# Nanobody substitutions against a Blautia PqqD family protein

The starting design was a nanobody (VHH) that lay with its three CDR loops against a PqqD family protein from Blautia. Structures and outcomes here came from prediction, and none was confirmed by experiment.

Target sequence: MKIREGFVIREIGGEILGVATGGAAEDFHGMLVLNETAREIWNGLEAGKSEADILELIVERYDVEEETARKDMKHMIEKMKEAGILIP

Starting nanobody, numbered sequentially: QVQLVESGGALVQPGGSLRLSCAASGFTVGIYAMRWYRQAPGKEREWVAGMDSLSPSGSYEDSVKGRFTISRDDARNTVYLQMNSLKPEDTAVYYCNVVSTGGYWGQGTQVTVSS

This is the structural model for those sequences.
């Protein structure tokens, strides 16, 4: 499971933005606006980390409860798969 | 072509409820950041509520917290704003917006809260 090519994550003006480039730009016309934990999940998936490892990192680094982080991560992964952002 | 069409605005009494809809076409609402704004007569447009990309959570301007709820229905490609406990100061034209490089807005829907 990996992130489709053609997305670039940048921090601009205090916002964490994901912008589609190349072939992905034809399917995605807006910008992704990610919060801090969403960026960590994105980076972890891009690096090939397991969901468990990403969750541990988030709970360690951010002031969030584990159950909330787990639910948010599962939601994010589900939406990325539905949108064709995560591919086998 | 990206389009946003707001609907559901009406005249309601104080304390009443409305649900606004923002029907989107040309993109999928489930992956982009979506915002609701409002503009009262003689005032600047102000942010009301939003949902960040890929997040199940909404965020809200202080004066509407606890009264307004933003949500998405991916099957209908539509964003909602549930407005409860409406007050006269909520009277405005409500606009939805997708965060993009192109700045896409709907035409707005009028909400009037009056006796």
């Amino acid at each position: 499971m990996k992130i489709r090519e053609g997305f670039v994550i940048r921090e601009i003006g205090g916002e964490i933005l994901g912008v589609a480039t190349g072939g992905a730009a034809e399917d995605f016309h807006g910008m992704l606006v990610l919060n801090e934990t969403a960026r960590e999940i994105w980076n972890g998936l891009e690096a090939g980390k397991s969901e468990a490892d990403i969750l541990e990192l988030i709970v360690e680094r951010y002031d969030v409860e584990e159950e909330t982080a787990r639910k948010d991560m599962k939601h994010m992964i589900e939406k990325m798969k539905e949108a064709g952002i995560l591919i086998p | 072509q990206v389009q946003l069409v707001e609907s559901g605005g009406a005249l309601v009494q104080p304390g009443g409820s409305l649900r606004l809809s923002c029907a989107a076409s040309g993109f999928t609402v489930g992956i982009y950041a979506m915002r609701w704004y409002r503009q009262a007569p003689g005032k600047e447009r102000e942010w009301v509520a939003g949902m960040d990309s890929l997040s199940p959570s909404g965020s809200y301007e202080d004066s509407v917290k606890g009264r307004f709820t933003i949500s998405r229905d991916d099957a209908r490609n539509t964003v909602y704003l549930q407005m409860n406990s409406l007050k006269p100061e909520d009277t405005a034209v409500y606009y939805c917006n997708v965060v993009s490089t192109g700045g896409y807005w709907g035409q707005g829907t009028q909400v009037t809260v009056s006796s």

CDR1 and CDR3 met the target loop that begins at Phe28. CDR2 hydrogen-bonded to target Val33 in that loop and reached a helix carrying His75, Met76 and Met80, while framework Asp74 formed a salt bridge with target Lys79. Each mutant was built on, and compared with, the best design so far, called the incumbent.

## Tyr32 to Asn, Ser53 to Ile

Changing binder Tyr32 to Asn and Ser53 to Ile lowered computed binding, leaving no reliable pose. In CDR1, Tyr32 had covered target Phe28, Gly30 and Leu32; in CDR2, Ser53 had hydrogen-bonded to target Val33. Losing the ring or crowding the serine's site could each be responsible.

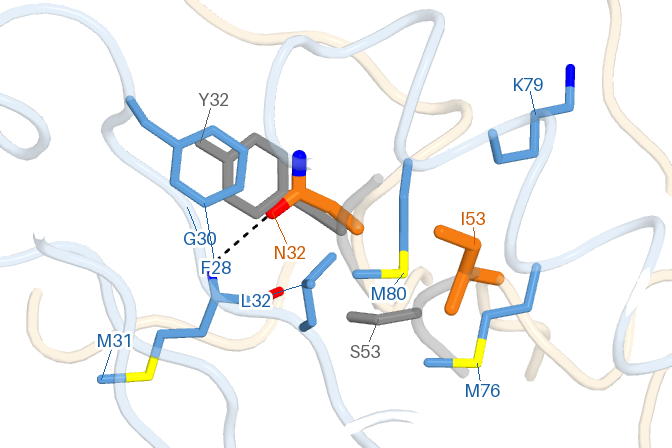
Tyr32 to Asn and Ser53 to Ile near target Phe28, Leu32 and Met76, with old side chains gray, new ones orange and target residues blue. Throughout, dashed lines are the polar contacts of just the one model drawn; the text counts only contacts that most of the models share.

## Arg35 to Asn, Ser100 to Asn

Asparagines in place of Arg35 (CDR1) and Ser100 (CDR3) were inferior by the score, and the binder's placement became uncertain. Arg35 had only grazed target Val33, and Ser100 target His29, Gly30 and Met31, so the contacts explained little.

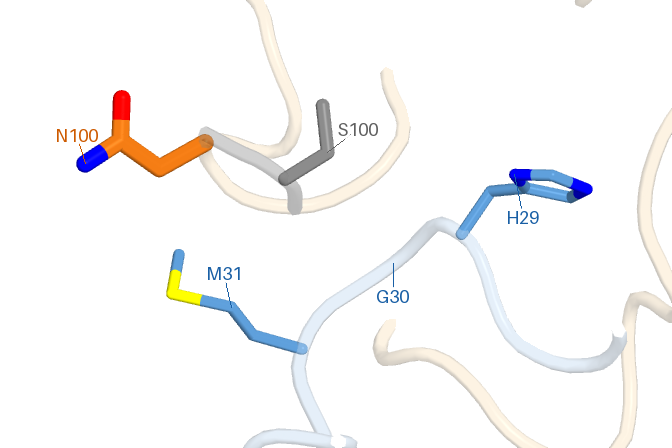
Ser100 to Asn, overlaid on the earlier pose, beside target His29, Gly30 and Met31.

## Ser100 to Lys

Ser100 to Lys weakened predicted binding. The serine had lightly touched target His29 to Met31, and with no dependable pose for the lysine mutant, the cause stayed unclear.

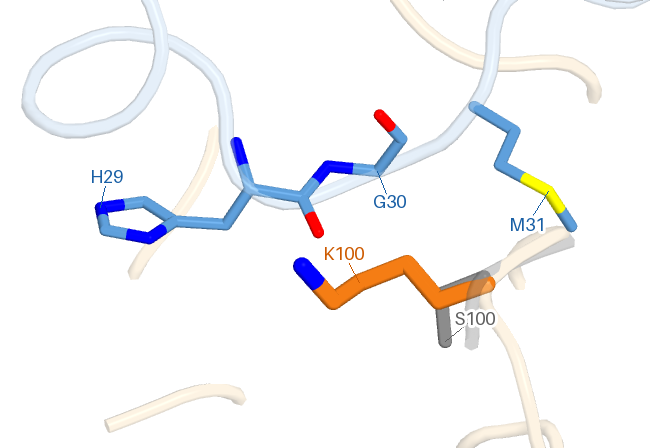
Ser100 to Lys, overlaid on the earlier pose, beside target His29, Gly30 and Met31.

## Ser53 to Phe

Ser53 to Phe was predicted to be damaging and gave no convincing complex. The serine had sat against target Leu32 and Val33 where the two backbones paired, probably too tight a space for a ring.

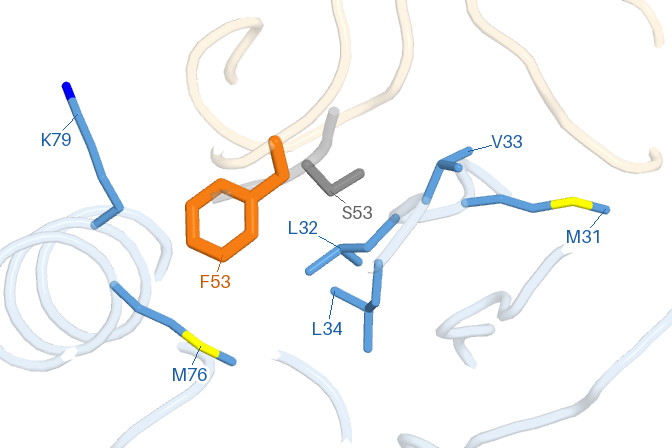
Ser53 to Phe near target Leu32, Val33 and Leu34.

## Tyr32 to Met, Leu54 to Tyr

With Tyr32 changed to Met and Leu54 to Tyr, computed binding went down and the pose was unresolved. The mutant gave up both the ring against target Phe28 and the CDR2 leucine against target Met76 and Met80, and either loss may have mattered.

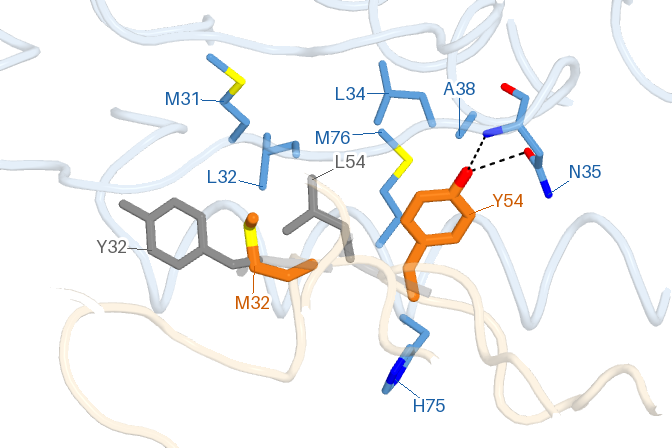
Tyr32 to Met and Leu54 to Tyr near target Leu32, Leu34 and Met76.

## Arg35 to Val

Arg35 to Val was inferior by the score, with no trustworthy placement. The arginine's marginal contact with target Val33 did not account for this, though both mutants lacking it had fared poorly.

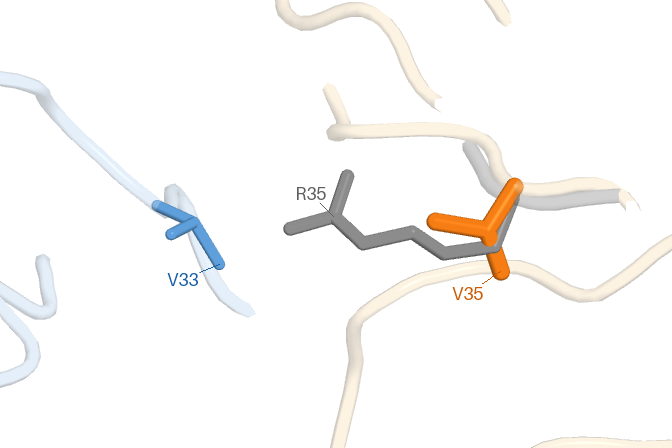
Arg35 to Val, overlaid on the earlier pose, beside target Val33.

## Asp52 to Tyr

Asp52 to Tyr made predicted binding much stronger, and this mutant became the incumbent. The CDR2 aspartate had touched only target Val33, whereas tyrosine extended over Val33, Leu34 and Asn35. A broad, uncharged ring probably suited this largely nonpolar stretch better than a carboxylate. Binder Arg35 also gained a salt bridge to target Glu15, and binder Asp74 no longer lay close to the like-charged target Glu82.

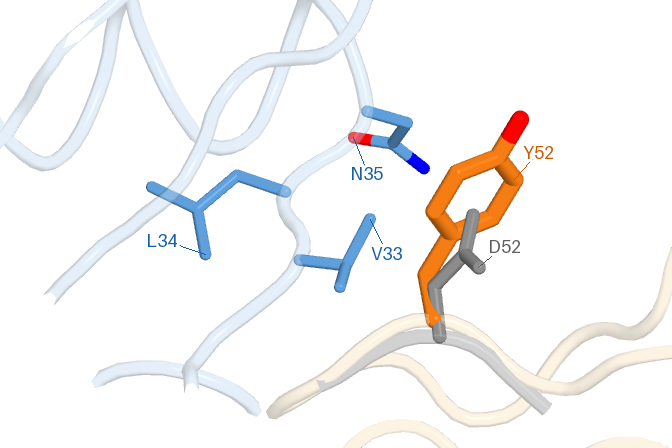
Asp52 to Tyr beside target Val33, Leu34 and Asn35.

## Tyr52 to Arg, Leu54 to Val

Computed binding fell sharply for Tyr52 to Arg with Leu54 to Val, and no reliable pose remained. A charge replaced the ring over target Val33 to Asn35, while the shorter valine may have been unable to reach target Met76, Lys79 and Met80.

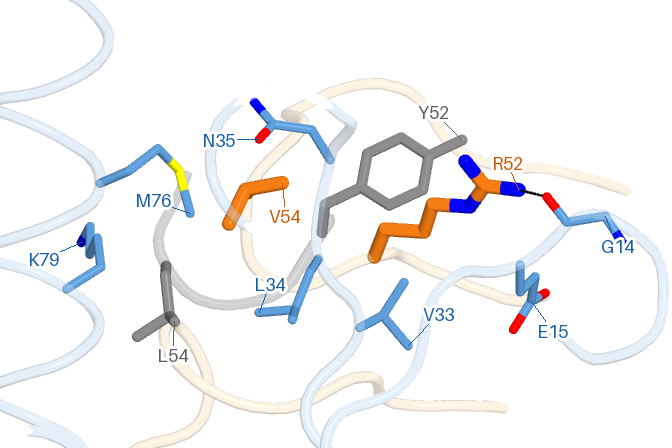
Tyr52 to Arg and Leu54 to Val near target Val33, Asn35 and Met76.

## Tyr32 to Phe, Tyr52 to Ile, Ser53 to Thr

Combining Tyr32 to Phe, Tyr52 to Ile and Ser53 to Thr was far inferior by the score, leaving the docking uncertain. All three positions had packed along the target loop. The lost ring at 52 and added branching at 53 were plausible causes, but neither was isolated.

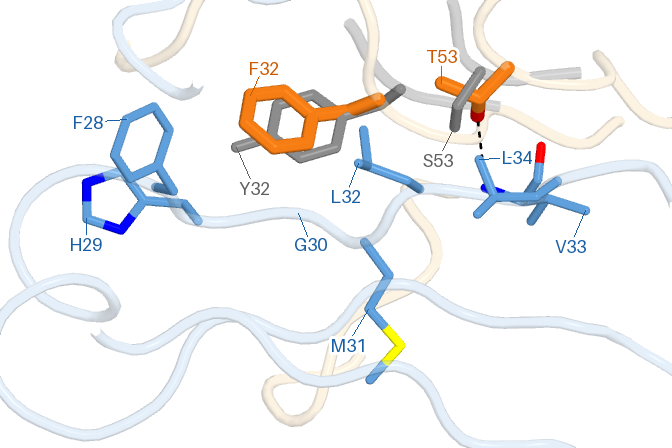
Tyr32 to Phe and Ser53 to Thr along target Phe28 to Leu34.

## Ser100 to Lys, with Tyr52 present

This time Ser100 to Lys was predicted to be advantageous, and it was kept. Where serine had brushed the loop, Lys100 made a backbone-to-backbone hydrogen bond with target Met31. Binder Ile31 gained packing on target Phe28 and framework Arg72 bonded to target His75, although binder Tyr32 and Leu54 lost some packing. Since the same substitution had hurt earlier, its benefit apparently depended on Tyr52, perhaps through a steadier pose.

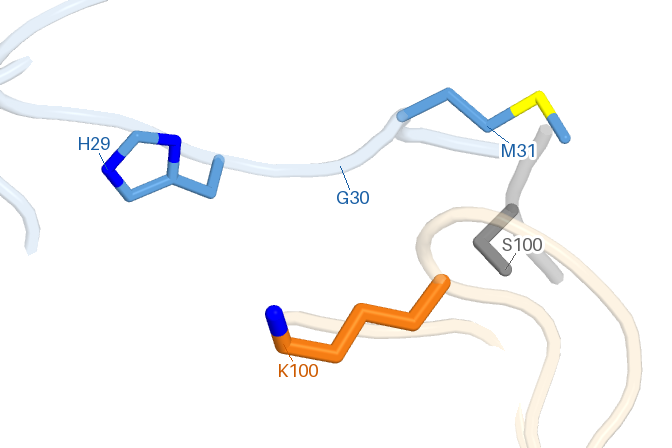
Ser100 to Lys beside target His29, Gly30 and Met31.

## Tyr32 to Phe, Ser53 to Asn

Tyr32 to Phe with Ser53 to Asn left predicted binding much weaker and the complex poorly defined. Tyr32 had hydrogen-bonded to the backbone of target His29, and Ser53 to that of Val33. Asparagine may have been too bulky, though its effect was not tested separately.

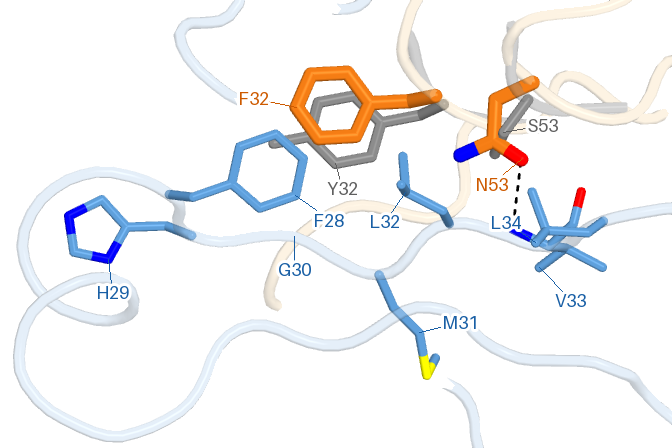
Tyr32 to Phe and Ser53 to Asn along target Phe28 to Leu34.

## Val99 to Glu

Val99 to Glu in CDR3 lowered computed binding. Valine had packed against target Met31 and Val33; glutamate merely skimmed Gly30 and Met31, and binder Lys100 lost its backbone bond. New hydrogen bonds from binder Ser55 and Ser57 to target Asn35 did not compensate, suggesting that this nonpolar patch disfavored a charge.

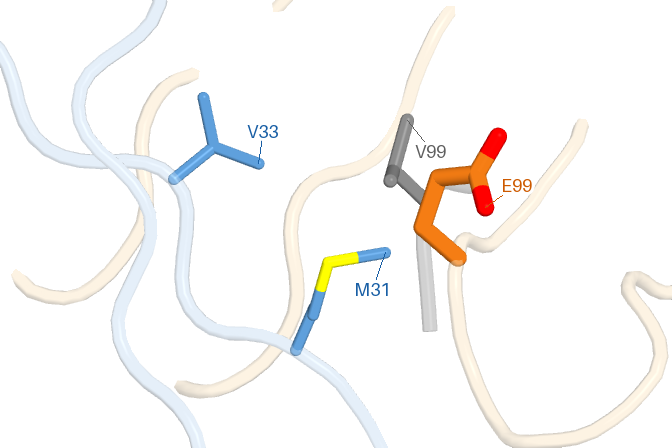
Val99 to Glu beside target Met31 and Val33.

## Thr28 to Asp, Ser53 to Ala, Pro56 to Ile

Together, Thr28 to Asp, Ser53 to Ala and Pro56 to Ile were superior by the score and formed the next incumbent. In CDR1, where threonine had made no stable contact, Asp28 formed a salt bridge with target Lys79, albeit near Glu82. Ala53 lost the serine's side-chain bond but kept the backbone pairing with target Val33.

Ile56 added target Lys71 to the proline's contacts with Asp72 and His75, and made a backbone hydrogen bond to Asp72, plausibly using the amide hydrogen that proline lacks. Binder Leu54 also gained a backbone bond to target His75, while binder Ile31 lost packing. No single substitution could be credited.

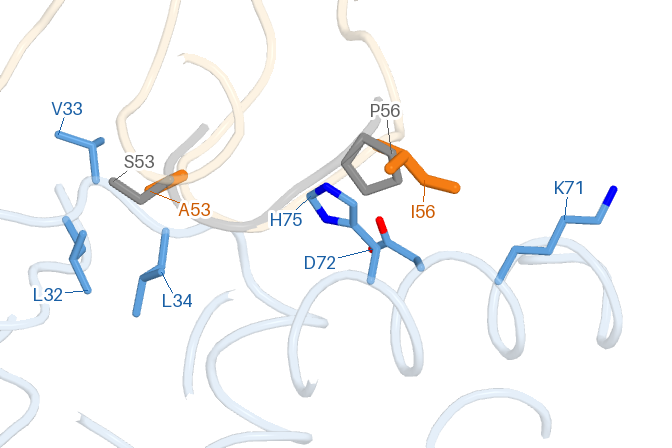
Ser53 to Ala and Pro56 to Ile near target Val33, Lys71, Asp72 and His75.

## Ile56 to Leu

Ile56 to Leu was predicted to be tolerated, with essentially no change, so isoleucine stayed. Leucine kept the packing on target Lys71, Asp72 and His75 and the backbone bond, suggesting that branching mattered little here.

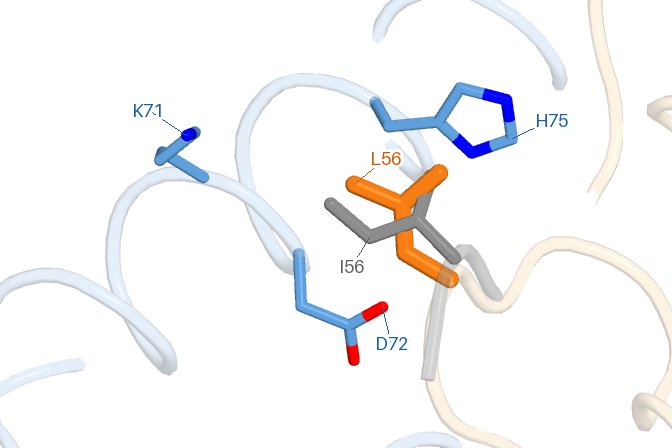
Ile56 to Leu beside target Lys71, Asp72 and His75.

## Ala53 to Val

Ala53 to Val was predicted to be severely damaging, and no credible pose emerged. Two extra methyl groups against target Leu32 and Val33 probably prevented the backbones from pairing.

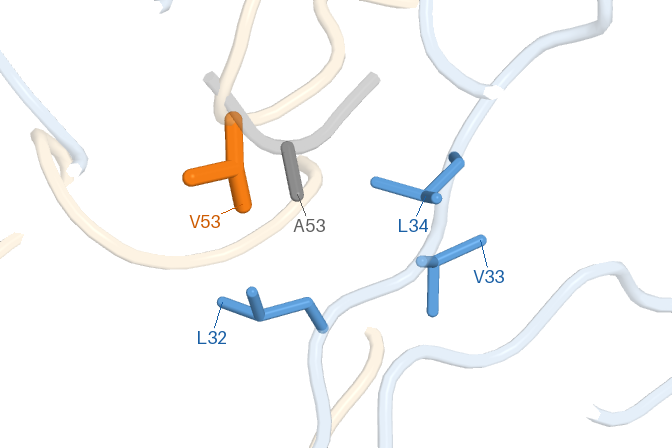
Ala53 to Val beside target Leu32, Val33 and Leu34.

## Tyr52 to Asp, Ser57 to Gly, Lys100 to Gly

Computed binding dropped steeply with Tyr52 to Asp, Ser57 to Gly and Lys100 to Gly, leaving the placement undetermined. Ser57 had only grazed target Thr68 and Asp72, while Lys100 had bonded to target Met31. Reversing the large gain at position 52 likely contributed, and the glycines may have loosened their loops.

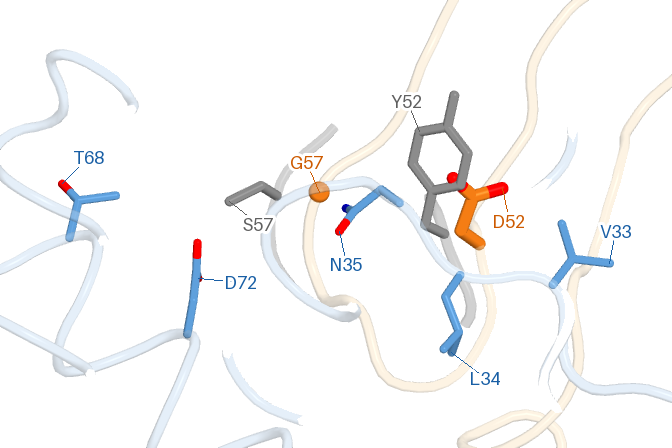
Tyr52 to Asp and Ser57 to Gly near target Val33, Asn35, Thr68 and Asp72.

## Gly30 to Leu, Ile56 to Leu

Leucines replacing binder Gly30 and Ile56 gave weaker predicted binding. In CDR1, Leu30 packed against target His75 and Lys79, which glycine had hardly reached, but binder Leu54 lost its backbone bond to His75. Leu56 kept its contacts and had been neutral alone, pointing to Leu30 as the likely cause.

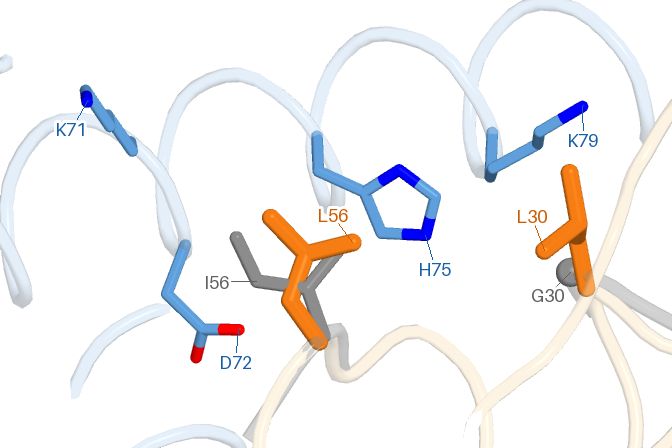
Gly30 to Leu and Ile56 to Leu near target Asp72, His75 and Lys79.

## Tyr32 to Phe, Gly103 to Gln

Tyr32 to Phe with Gly103 to Gln raised computed binding, and both were retained. Phe32 gave up the hydrogen bond to target His29 but added Gly30 and Met31 to its packing on Phe28 and Leu32. Binder Lys100 now bonded to the His29 backbone, and binder Ile31 returned to target Phe28. CDR3 position 103 made no lasting contact before or after, so Phe32 offered the more direct explanation, though it was never tested alone.

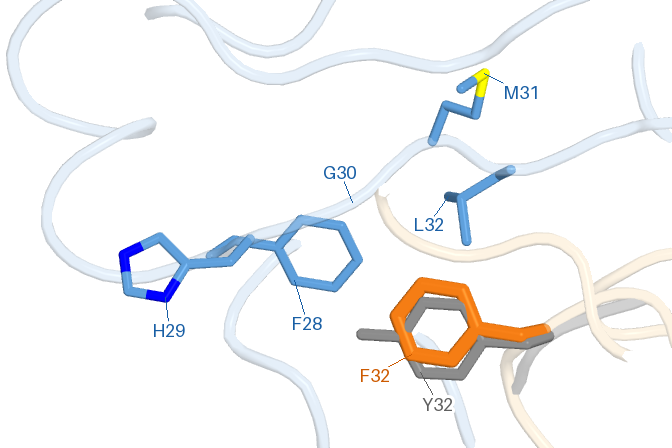
Tyr32 to Phe along target Phe28 to Leu32.

## The final design and what the target wants

That last mutant was the best overall, far superior to the start by the score and with a confidently predicted interface. It carried Asp28, Phe32, Tyr52, Ala53, Ile56, Lys100 and Gln103.

Final nanobody: QVQLVESGGALVQPGGSLRLSCAASGFDVGIFAMRWYRQAPGKEREWVAGMYALSISGSYEDSVKGRFTISRDDARNTVYLQMNSLKPEDTAVYYCNVVKTGQYWGQGTQVTVSS

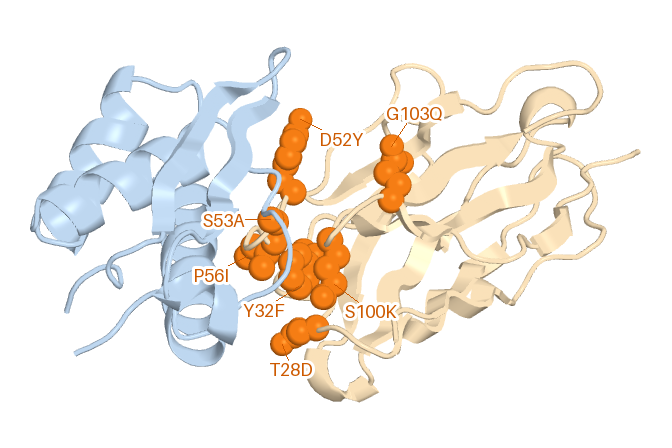
The final complex, with the target pale blue, the binder pale orange and side chains that differ from the start as orange spheres.

The predictions favored nonpolar cover and backbone pairing along the target loop from Phe28 to Asn35. On the binder, that meant tyrosine at 52 (the clearest single gain), an aromatic ring at 32, valine at 99 and, once Tyr52 was present, lysine at 100. Position 53 needed to stay small, as serine or alanine. Against the target helix, the favored designs used Leu54, isoleucine or leucine at 56, and aspartates at 28 and 74 paired with target Lys79.

The predictions argued against anything larger than serine at binder position 53, an acidic side chain at 52 or 99, replacing Arg35 and, less certainly, bulk at 30.